Side-chain preferences of a minibinder against a Bacillota zinc-binding protein

A loop methionine, near a proline and a phenylalanine from an adjoining helix, marked the modelled binding site on the target, a zinc-binding protein from Bacillota.

The target sequence, possibly one domain of the protein, was: MSGCNCGGEVPEVSRIMYPCDGCADVGEVSDQVCRKLRREGFAQASMSCLSGIAAHMQPFIDAAKKANQVVAVDGCPVGCAKKVLEHVEISPISYVLTQMGLEKGKTEVTQQIINEISEKIKAELSTK

The 64-residue minibinder began as: MSIEELVEYARRLLEENPELPAMMRRDYNILVKYIEKYKGKPEYLRAFKDNLMEFIEDMEEAIQ

The two are predicted to dock like this:
């Protein structure tokens, strides 16, 4: 019965995923993908506030720096989520949705698209 | 709702829904540790409440 010490001395790889949350359709996809993966337990659901990092709030910067894997999901090549993280010296694994088959301004935000992108990202991150 | 009320609500959601992903209990513990560590710094309160509300939304969606 090894489960009695459930404190996680050697926890599973922690993963925090940050969407750009831009106003465009691909920004909404980035947000929904990250939320879906958090709801599934694939990504950490707490302390994942990119705006806290952008505002230089130390608790959120600390949490991102403690994560084993930091992932930026940007809707377009502007790379706002990646840039925020780089400003606090975090080098994320970066995904850009317009480089994954989506087209800004021509993407209907559907559950099918969210599922497809989520599965592609999840599959790739699982090989790391 | 106060941050204390939100923390208690999140705890109850986890207690009443053991089928939620196991990582969410770890996530709750992490969030509470940061809230406690910085409770003397009121400038972080709004950000903690916002993050806690998003966490609660994610749990509620997972329950459904």
């Amino acid at each position: 019965m090894s489960g009695c010490n459930c404190g996680g001395e050697v926890p599973e790889v922690s993963r925090i995923m940050y969407p750009c949350d831009g106003c465009a359709d691909v920004g909404e996809v980035s947000d929904q993908v990250c939320r879906k993966l958090r709801r599934e337990g694939f990504a950490q659901a707490s302390m994942s506030c990119l705006s806290g990092i952008a505002a230089h709030m130390q608790p959120f910067i600390d949490a991102a720096k403690k994560a084993n894997q930091v992932v930026a999901v940007d809707g377009c090549p502007v790379g706002c989520a990646k840039k925020v993280l780089e400003h606090v010296e975090i080098s994320p694994i970066s995904y850009v949705l317009t480089q994954m088959g989506l087209e800004k301004g021509k993407t209907e935000v559907t559950q099918q698209i969210i599922n497809e992108i989520s599965e592609k990202i999840k599959a790739e991150l699982s090989t790391k | 709702m106060s941050i204390e009320e939100l923390v208690e609500y999140a705890r109850r959601l986890l207690e009443e829904n053991p089928e939620l992903p196991a990582m969410m209990r770890r996530d709750y513990n992490i969030l509470v540790k940061y809230i406690e560590k910085y409770k003397g710094k009121p400038e972080y309160l709004r950000a903690f409440k916002d993050n806690l509300m998003e966490f609660i939304e994610d749990m509620e969606e997972a329950i459904q």

All structures and outcomes were computed, and none was measured in the laboratory. Every edit was made in the binder, and each variant was compared with the parent sequence, the best design up to that point. Initially, the binder's second and third helices covered the target's nonpolar Met47, Pro59 and Phe60, while acidic residues on the third helix faced the target's Arg35 and Arg39.

Binding was evaluated for asparagine 51 to threonine, which was predicted to hurt it. From the third helix, Asn51 had hydrogen bonded to the backbone of target Met47 and rested against Phe60. The variant could not be placed reliably, perhaps because the shorter, branched threonine could not reach that backbone.

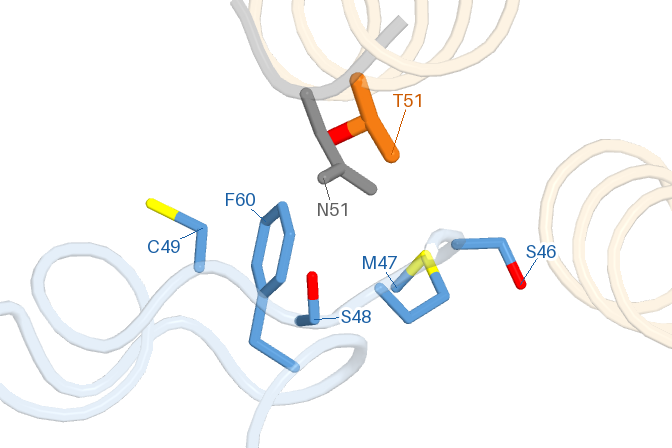
Asparagine 51 to threonine, with the old side chain gray, the new one orange and target residues, including Met47 and Phe60, blue. Throughout, dashed lines are the polar contacts of just the one model drawn; the discussion ignores those that don't recur across predictions.

The variant combining proline 21 to asparagine with phenylalanine 55 to leucine seemed, in prediction, to bind less strongly than the parent sequence. Pro21, in a loop, had lain against target Glu40 and Gly41, and Phe55, in the third helix, against target Ala45. No dependable arrangement emerged, and either a looser loop or reduced packing could have been responsible.

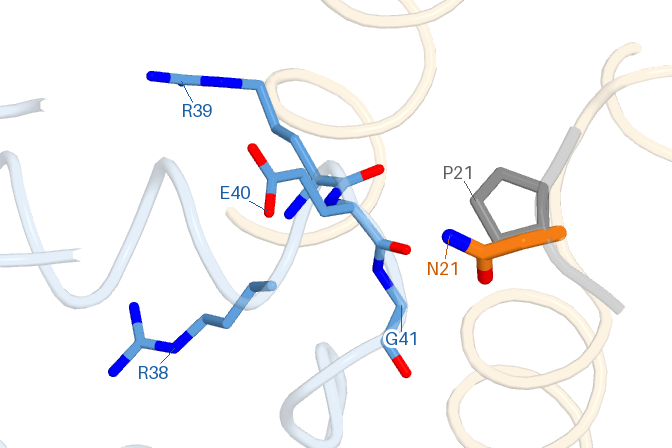
Proline 21 to asparagine, overlaid on the parent's pose beside target Glu40 and Gly41.

The computed effect of phenylalanine 48 to isoleucine with aspartate 58 to tyrosine was strongly positive. Both positions lay in the third helix. Ile48 kept contact with target Met47 and Pro59 but gave up Phe60. Asp58 had formed a salt bridge with target Arg35 and touched Arg39, whereas Tyr58 lay against Arg35, Arg38, Arg39 and Ala45 and hydrogen bonded to Arg38. Arginine offers a flat head and a long aliphatic stem, which may have suited an aromatic ring, although neither edit was tested alone. Both were carried forward.

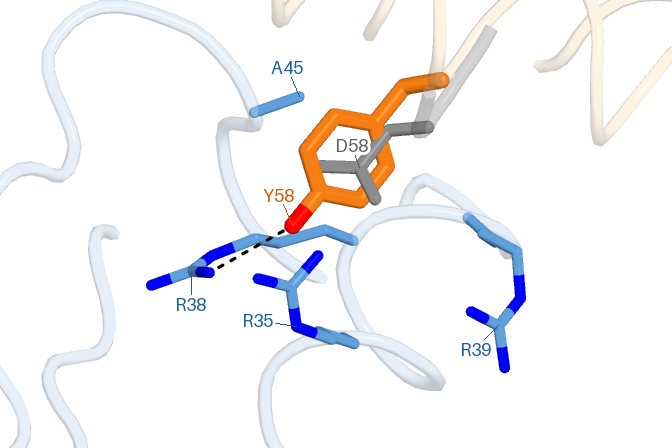
Aspartate 58 to tyrosine among target Arg35, Arg38, Arg39 and Ala45.

Binding was assessed for phenylalanine 55 to arginine with glutamate 61 to phenylalanine, which hurt it severely in the model. These third-helix residues had only grazed target Ala45 and Arg39, respectively, yet the variant had no credible placement. Adding a positive charge and removing a negative one near the target's arginines may have caused repulsion.

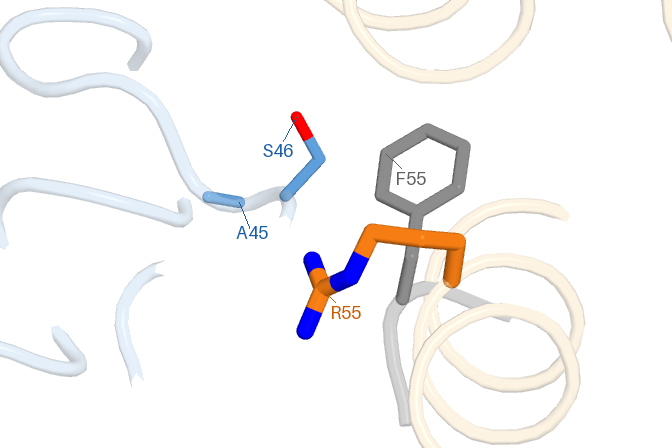
Phenylalanine 55 to arginine near target Ala45 and Ser46.

The lysine 37 to methionine variant was predicted to bind about as strongly as the parent sequence. This second-helix position traded a salt bridge with target Asp62 for packing against Val10, and other binder residues gained contacts in the same target loop. The salt bridge thus appeared replaceable, but the edit was not kept.

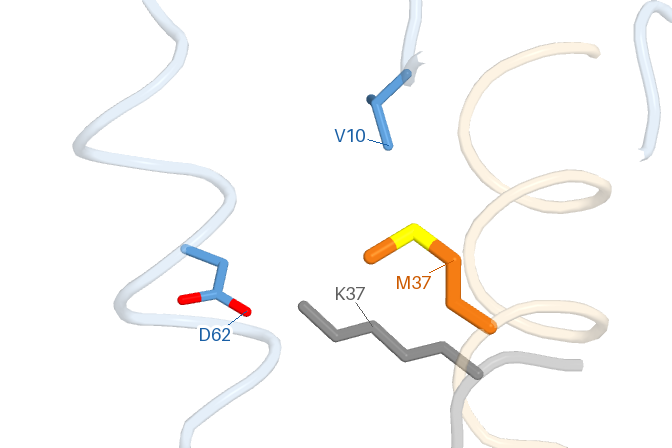
Lysine 37 to methionine with target Val10 and Asp62.

The modelled effect of lysine 33 to glutamate with tyrosine 58 to aspartate was strongly negative. Lys33, in the second helix, had lacked a steady partner, while Tyr58 had engaged three target arginines. Losing the ring was a likely contributor, but the variant could not be docked with confidence, unlike the starting design with Asp58, so the surrounding sequence may also have mattered.

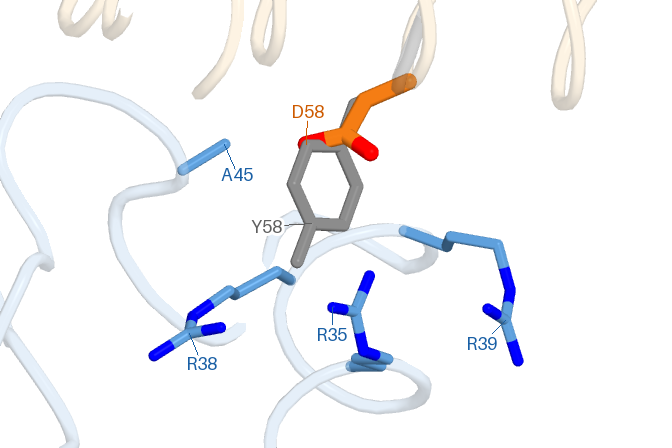
Tyrosine 58 to aspartate, overlaid on the parent's pose beside target Arg35, Arg38 and Arg39.

Binding was evaluated for leucine 31 to arginine with tyrosine 34 to histidine, which was predicted to impair it greatly. From the second helix, Leu31 had covered target Ser46 and Met47, and Tyr34 had spanned target Met47, Pro59, Asp62 and Ala63. No trustworthy complex resulted, plausibly because a charge and a smaller, polar ring suited this largely nonpolar patch poorly.

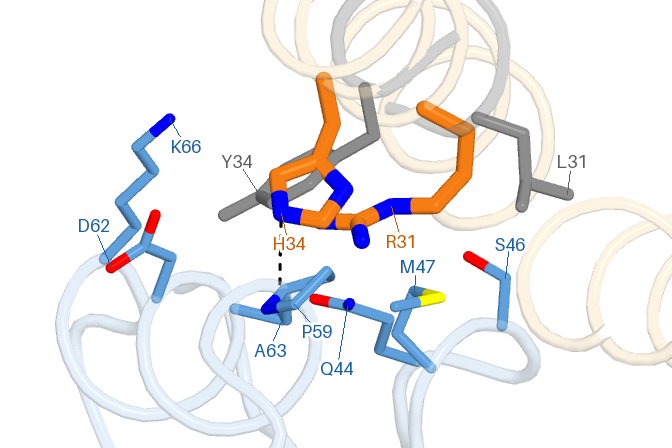
Leucine 31 to arginine and tyrosine 34 to histidine around target Ser46, Met47 and Pro59.

The variant carrying leucine 31 to phenylalanine and tyrosine 34 to tryptophan appeared in the model to bind more strongly than the parent sequence. Phe31 still met target Ser46 and Met47. Trp34 retained the tyrosine's packing partners, added target Lys66, and hydrogen bonded to the backbone of Pro59 instead of Ala63. Larger rings probably covered the patch more fully, and the two edits entered the parent sequence together.

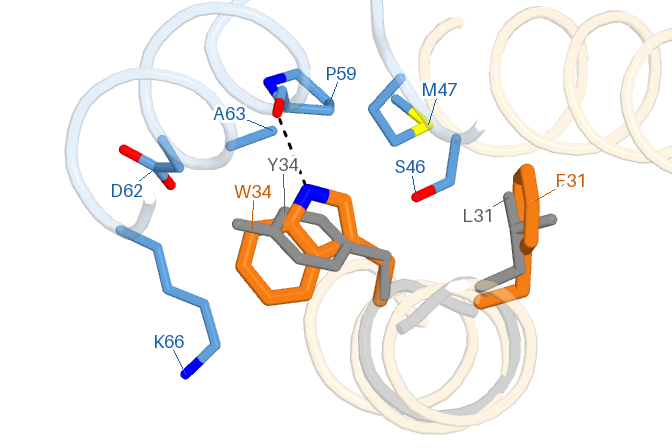
Leucine 31 to phenylalanine and tyrosine 34 to tryptophan with target Met47, Pro59 and Lys66.

The predicted effect of alanine 22 to isoleucine with alanine 62 to glycine was neutral. At the start of the second helix, Ile22 reached target Glu9 and Pro11, where alanine had made no lasting contact. In the third helix, Gly62 lost a marginal contact with target Arg39. The extra packing brought no net gain, and neither edit was retained.

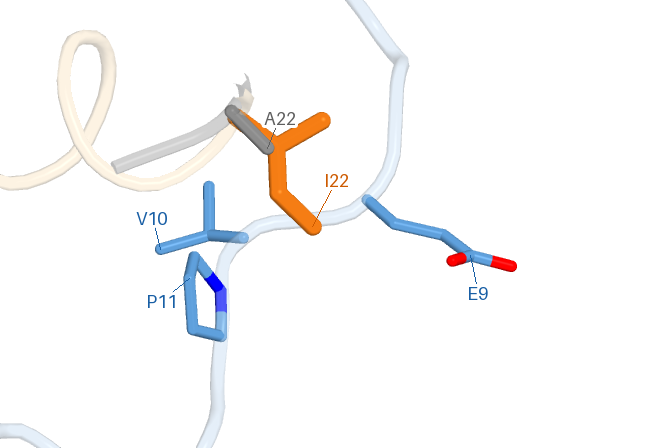
Alanine 22 to isoleucine beside target Glu9, Val10 and Pro11.

Binding was examined for arginine 26 to tyrosine, which was computed to help it. Arg26, in the second helix, had hydrogen bonded to the backbone of target Glu12 and touched Ser14. Tyr26 instead packed against target Pro11, Ser14, Gln44 and Lys66, while binder Ala22 and Met23 gained contacts nearby. A rigid ring seemed better able to bridge these separate stretches of the target, and the edit was carried forward.

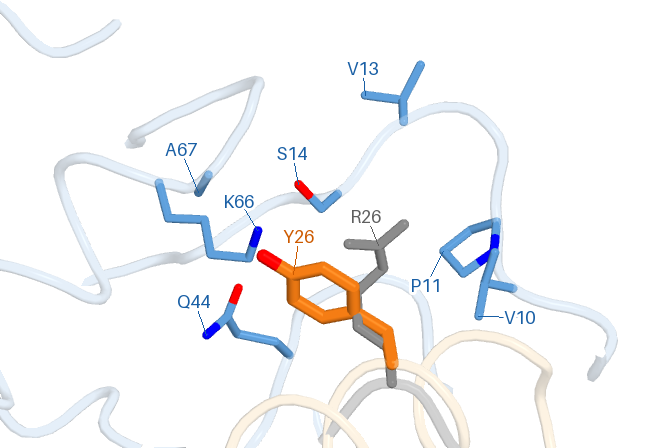
Arginine 26 to tyrosine among target Pro11, Ser14, Gln44 and Lys66.

The phenylalanine 31 to tyrosine variant was expected to bind less strongly than the parent sequence. The ring stayed against target Ser46 but lost Met47, suggesting that accommodating the added hydroxyl drew it away from the methionine.

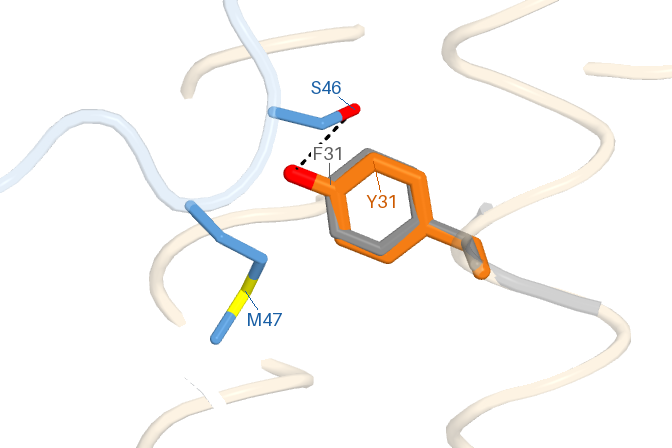
Phenylalanine 31 to tyrosine beside target Ser46 and Met47.

The computed effect of lysine 33 to tryptophan with alanine 47 to valine was strongly negative. Lys33 had sat close to the like charge of target Lys66, whereas Trp33 packed against that residue and Asp62. In the third helix, Val47 added target Met57 to the alanine's contact with Phe60. Binder Ala22 and Arg25 lost packing on target Val10, but other contacts formed, and these changes did not readily explain so large a loss.

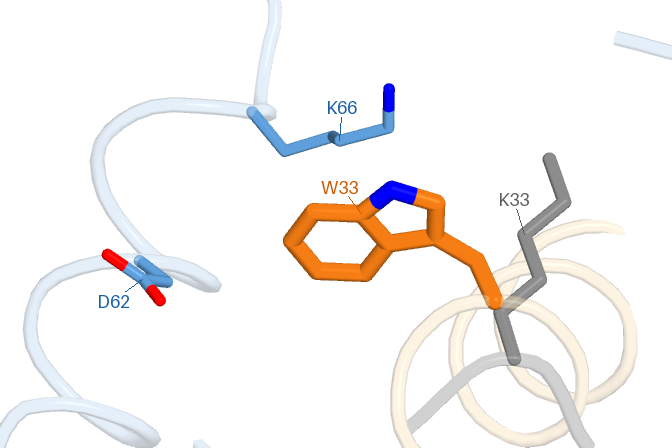
Lysine 33 to tryptophan near target Asp62 and Lys66.

Binding was evaluated for phenylalanine 31 to asparagine, which weakened it in the prediction. Asn31 hydrogen bonded to target Ser46 but no longer covered Met47. As with tyrosine, a more polar residue had given up the methionine, and the new bond apparently did not compensate.

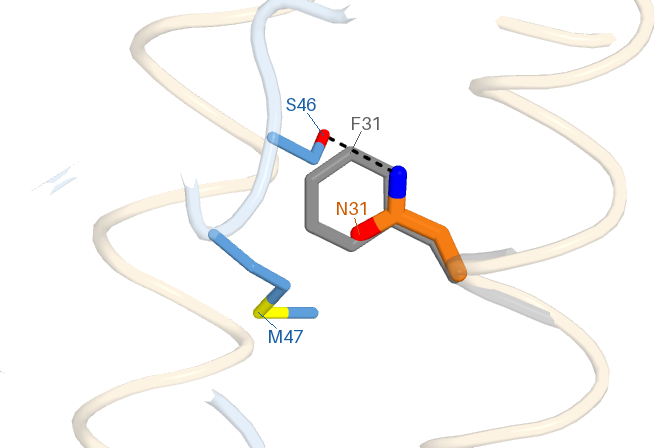
Phenylalanine 31 to asparagine with target Ser46 and Met47.

The variant with arginine 25 to serine and valine 32 to methionine seemed, as modelled, to bind about as strongly as the parent sequence. In the second helix, Ser25 lost the arginine's packing along target Gly8, Glu9 and Val10, while position 32 had no consistent target contact in either form. The arginine's contacts therefore looked dispensable, though the parent sequence was left unchanged.

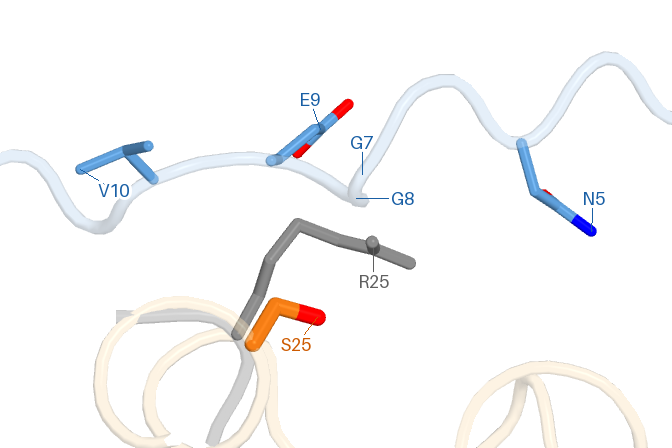
Arginine 25 to serine alongside target Gly8, Glu9 and Val10.

The predicted effect of tyrosine 26 to lysine with tyrosine 38 to arginine was strongly negative. Tyr26 had touched four target residues, including Lys66, and Tyr38, farther along the second helix, had lain on target Pro59 and hydrogen bonded to Asp62. The variant's position was uncertain. Flexible, positive side chains were presumably poor substitutes for one or both rings.

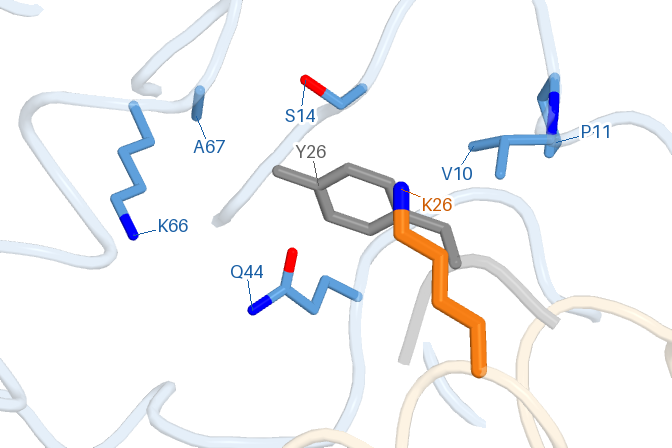
Tyrosine 26 to lysine among target Pro11, Ser14, Gln44 and Lys66.

Binding was assessed for tyrosine 26 to asparagine with aspartate 27 to leucine, which was computed to hurt it severely. Asp27, in the second helix, had hydrogen bonded to the backbone of target Ala45 and Ser46 and to the Ser46 side chain. A leucine side chain cannot make such bonds, which may explain why no reliable complex emerged, although the Tyr26 ring was lost at the same time.

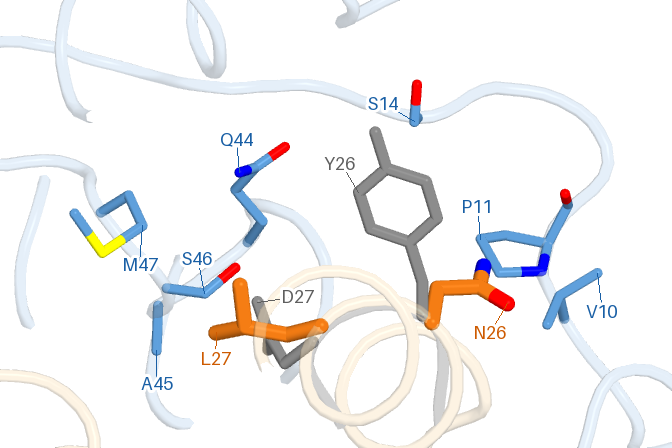
Tyrosine 26 to asparagine and aspartate 27 to leucine, overlaid on the parent's pose near target Gln44, Ala45 and Ser46.

The variant pairing alanine 22 to proline with tyrosine 26 to arginine was predicted to bind less strongly than the parent sequence. Pro22 lost the alanine's contacts with target Val10 and Pro11, and Arg26 exchanged the ring's broad packing for a salt bridge with target Glu12. This agreed with the earlier preference for tyrosine, although the proline may have contributed.

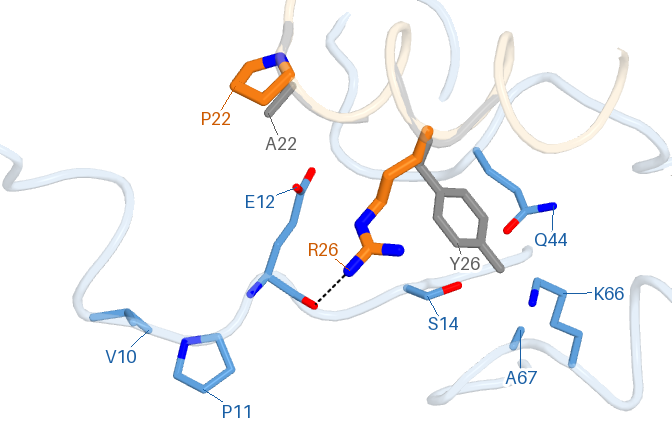
Alanine 22 to proline and tyrosine 26 to arginine near target Val10, Pro11 and Glu12.

The modelled effect of proline 21 to serine with tyrosine 44 to lysine was strongly negative. Pro21 had contacted target Glu40 and Gly41, and Tyr44, in the third helix, had covered target Met57, Gln58 and Pro59. The variant had no convincing placement, possibly because two separate parts of the interface were disturbed at once.

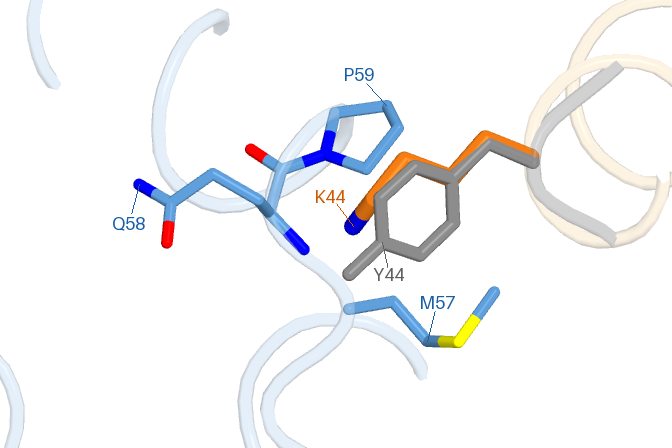
Tyrosine 44 to lysine, overlaid on the parent's pose beside target Met57, Gln58 and Pro59.

Binding was evaluated for arginine 25 to lysine with tryptophan 34 to tyrosine, which was predicted to weaken it greatly. Lys25 only brushed the target loop around Glu9. Tyr34 lacked the tryptophan's contact with target Lys66 and hydrogen bonded to the backbone of Ala63 instead of Pro59, while binder Tyr26 lost target Gln44 and Lys66. Because serine had been tolerated at position 25, removing the tryptophan was the likelier cause, though it was not isolated.

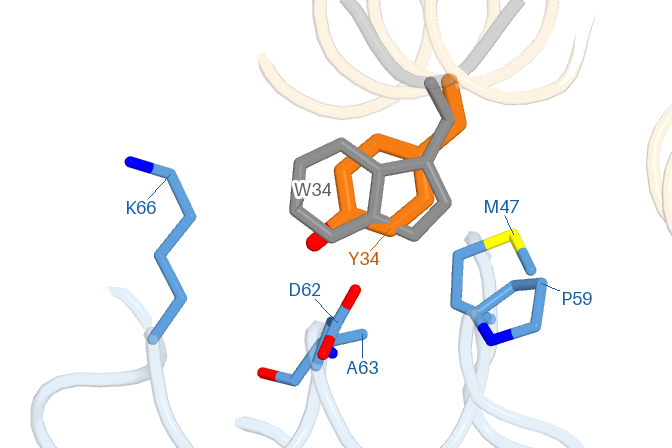
Tryptophan 34 to tyrosine with target Met47, Pro59, Ala63 and Lys66.

The best design overall carried arginine 26 to tyrosine, leucine 31 to phenylalanine, tyrosine 34 to tryptophan, phenylalanine 48 to isoleucine and aspartate 58 to tyrosine. Its interface was modelled with confidence, and its predicted binding was far better than that of the starting design.

Its sequence was: MSIEELVEYARRLLEENPELPAMMRYDYNIFVKWIEKYKGKPEYLRAIKDNLMEFIEYMEEAIQ

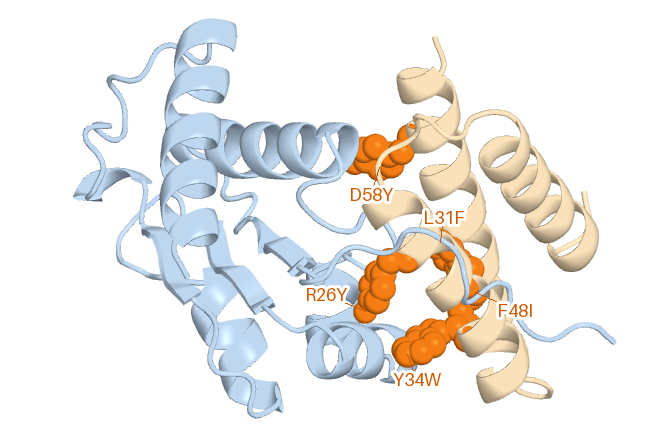
The final complex, with the target pale blue, the binder pale orange and side chains that differ from the start as orange spheres.

Overall, the predictions favored aromatic side chains spread along the binder's second and third helices. Single edits supported tyrosine at position 26, between target Pro11, Ser14, Gln44 and Lys66, and phenylalanine over more polar residues at position 31, on target Met47. Paired edits pointed to tryptophan at 34, reaching from target Met47 to Lys66, and to tyrosine at 58, against target Arg38 and Arg39, alongside isoleucine at 48. The favored polar residues were those that bonded to the target backbone from Ala45 to Met47, namely binder Asn51 and, less directly tested, Asp27. Binder Pro21, Tyr38 and Tyr44 also seemed worth keeping, although each was changed only in combination.

The predictions disfavored variants that put charged residues in place of the interface's rings or nonpolar side chains, even where a salt bridge formed. Binder positions 22, 25 and 37 tolerated some change, but added contacts with the target loop around Val10 did not by themselves improve predicted binding, and added bulk at positions 33 and 47 together made it much worse.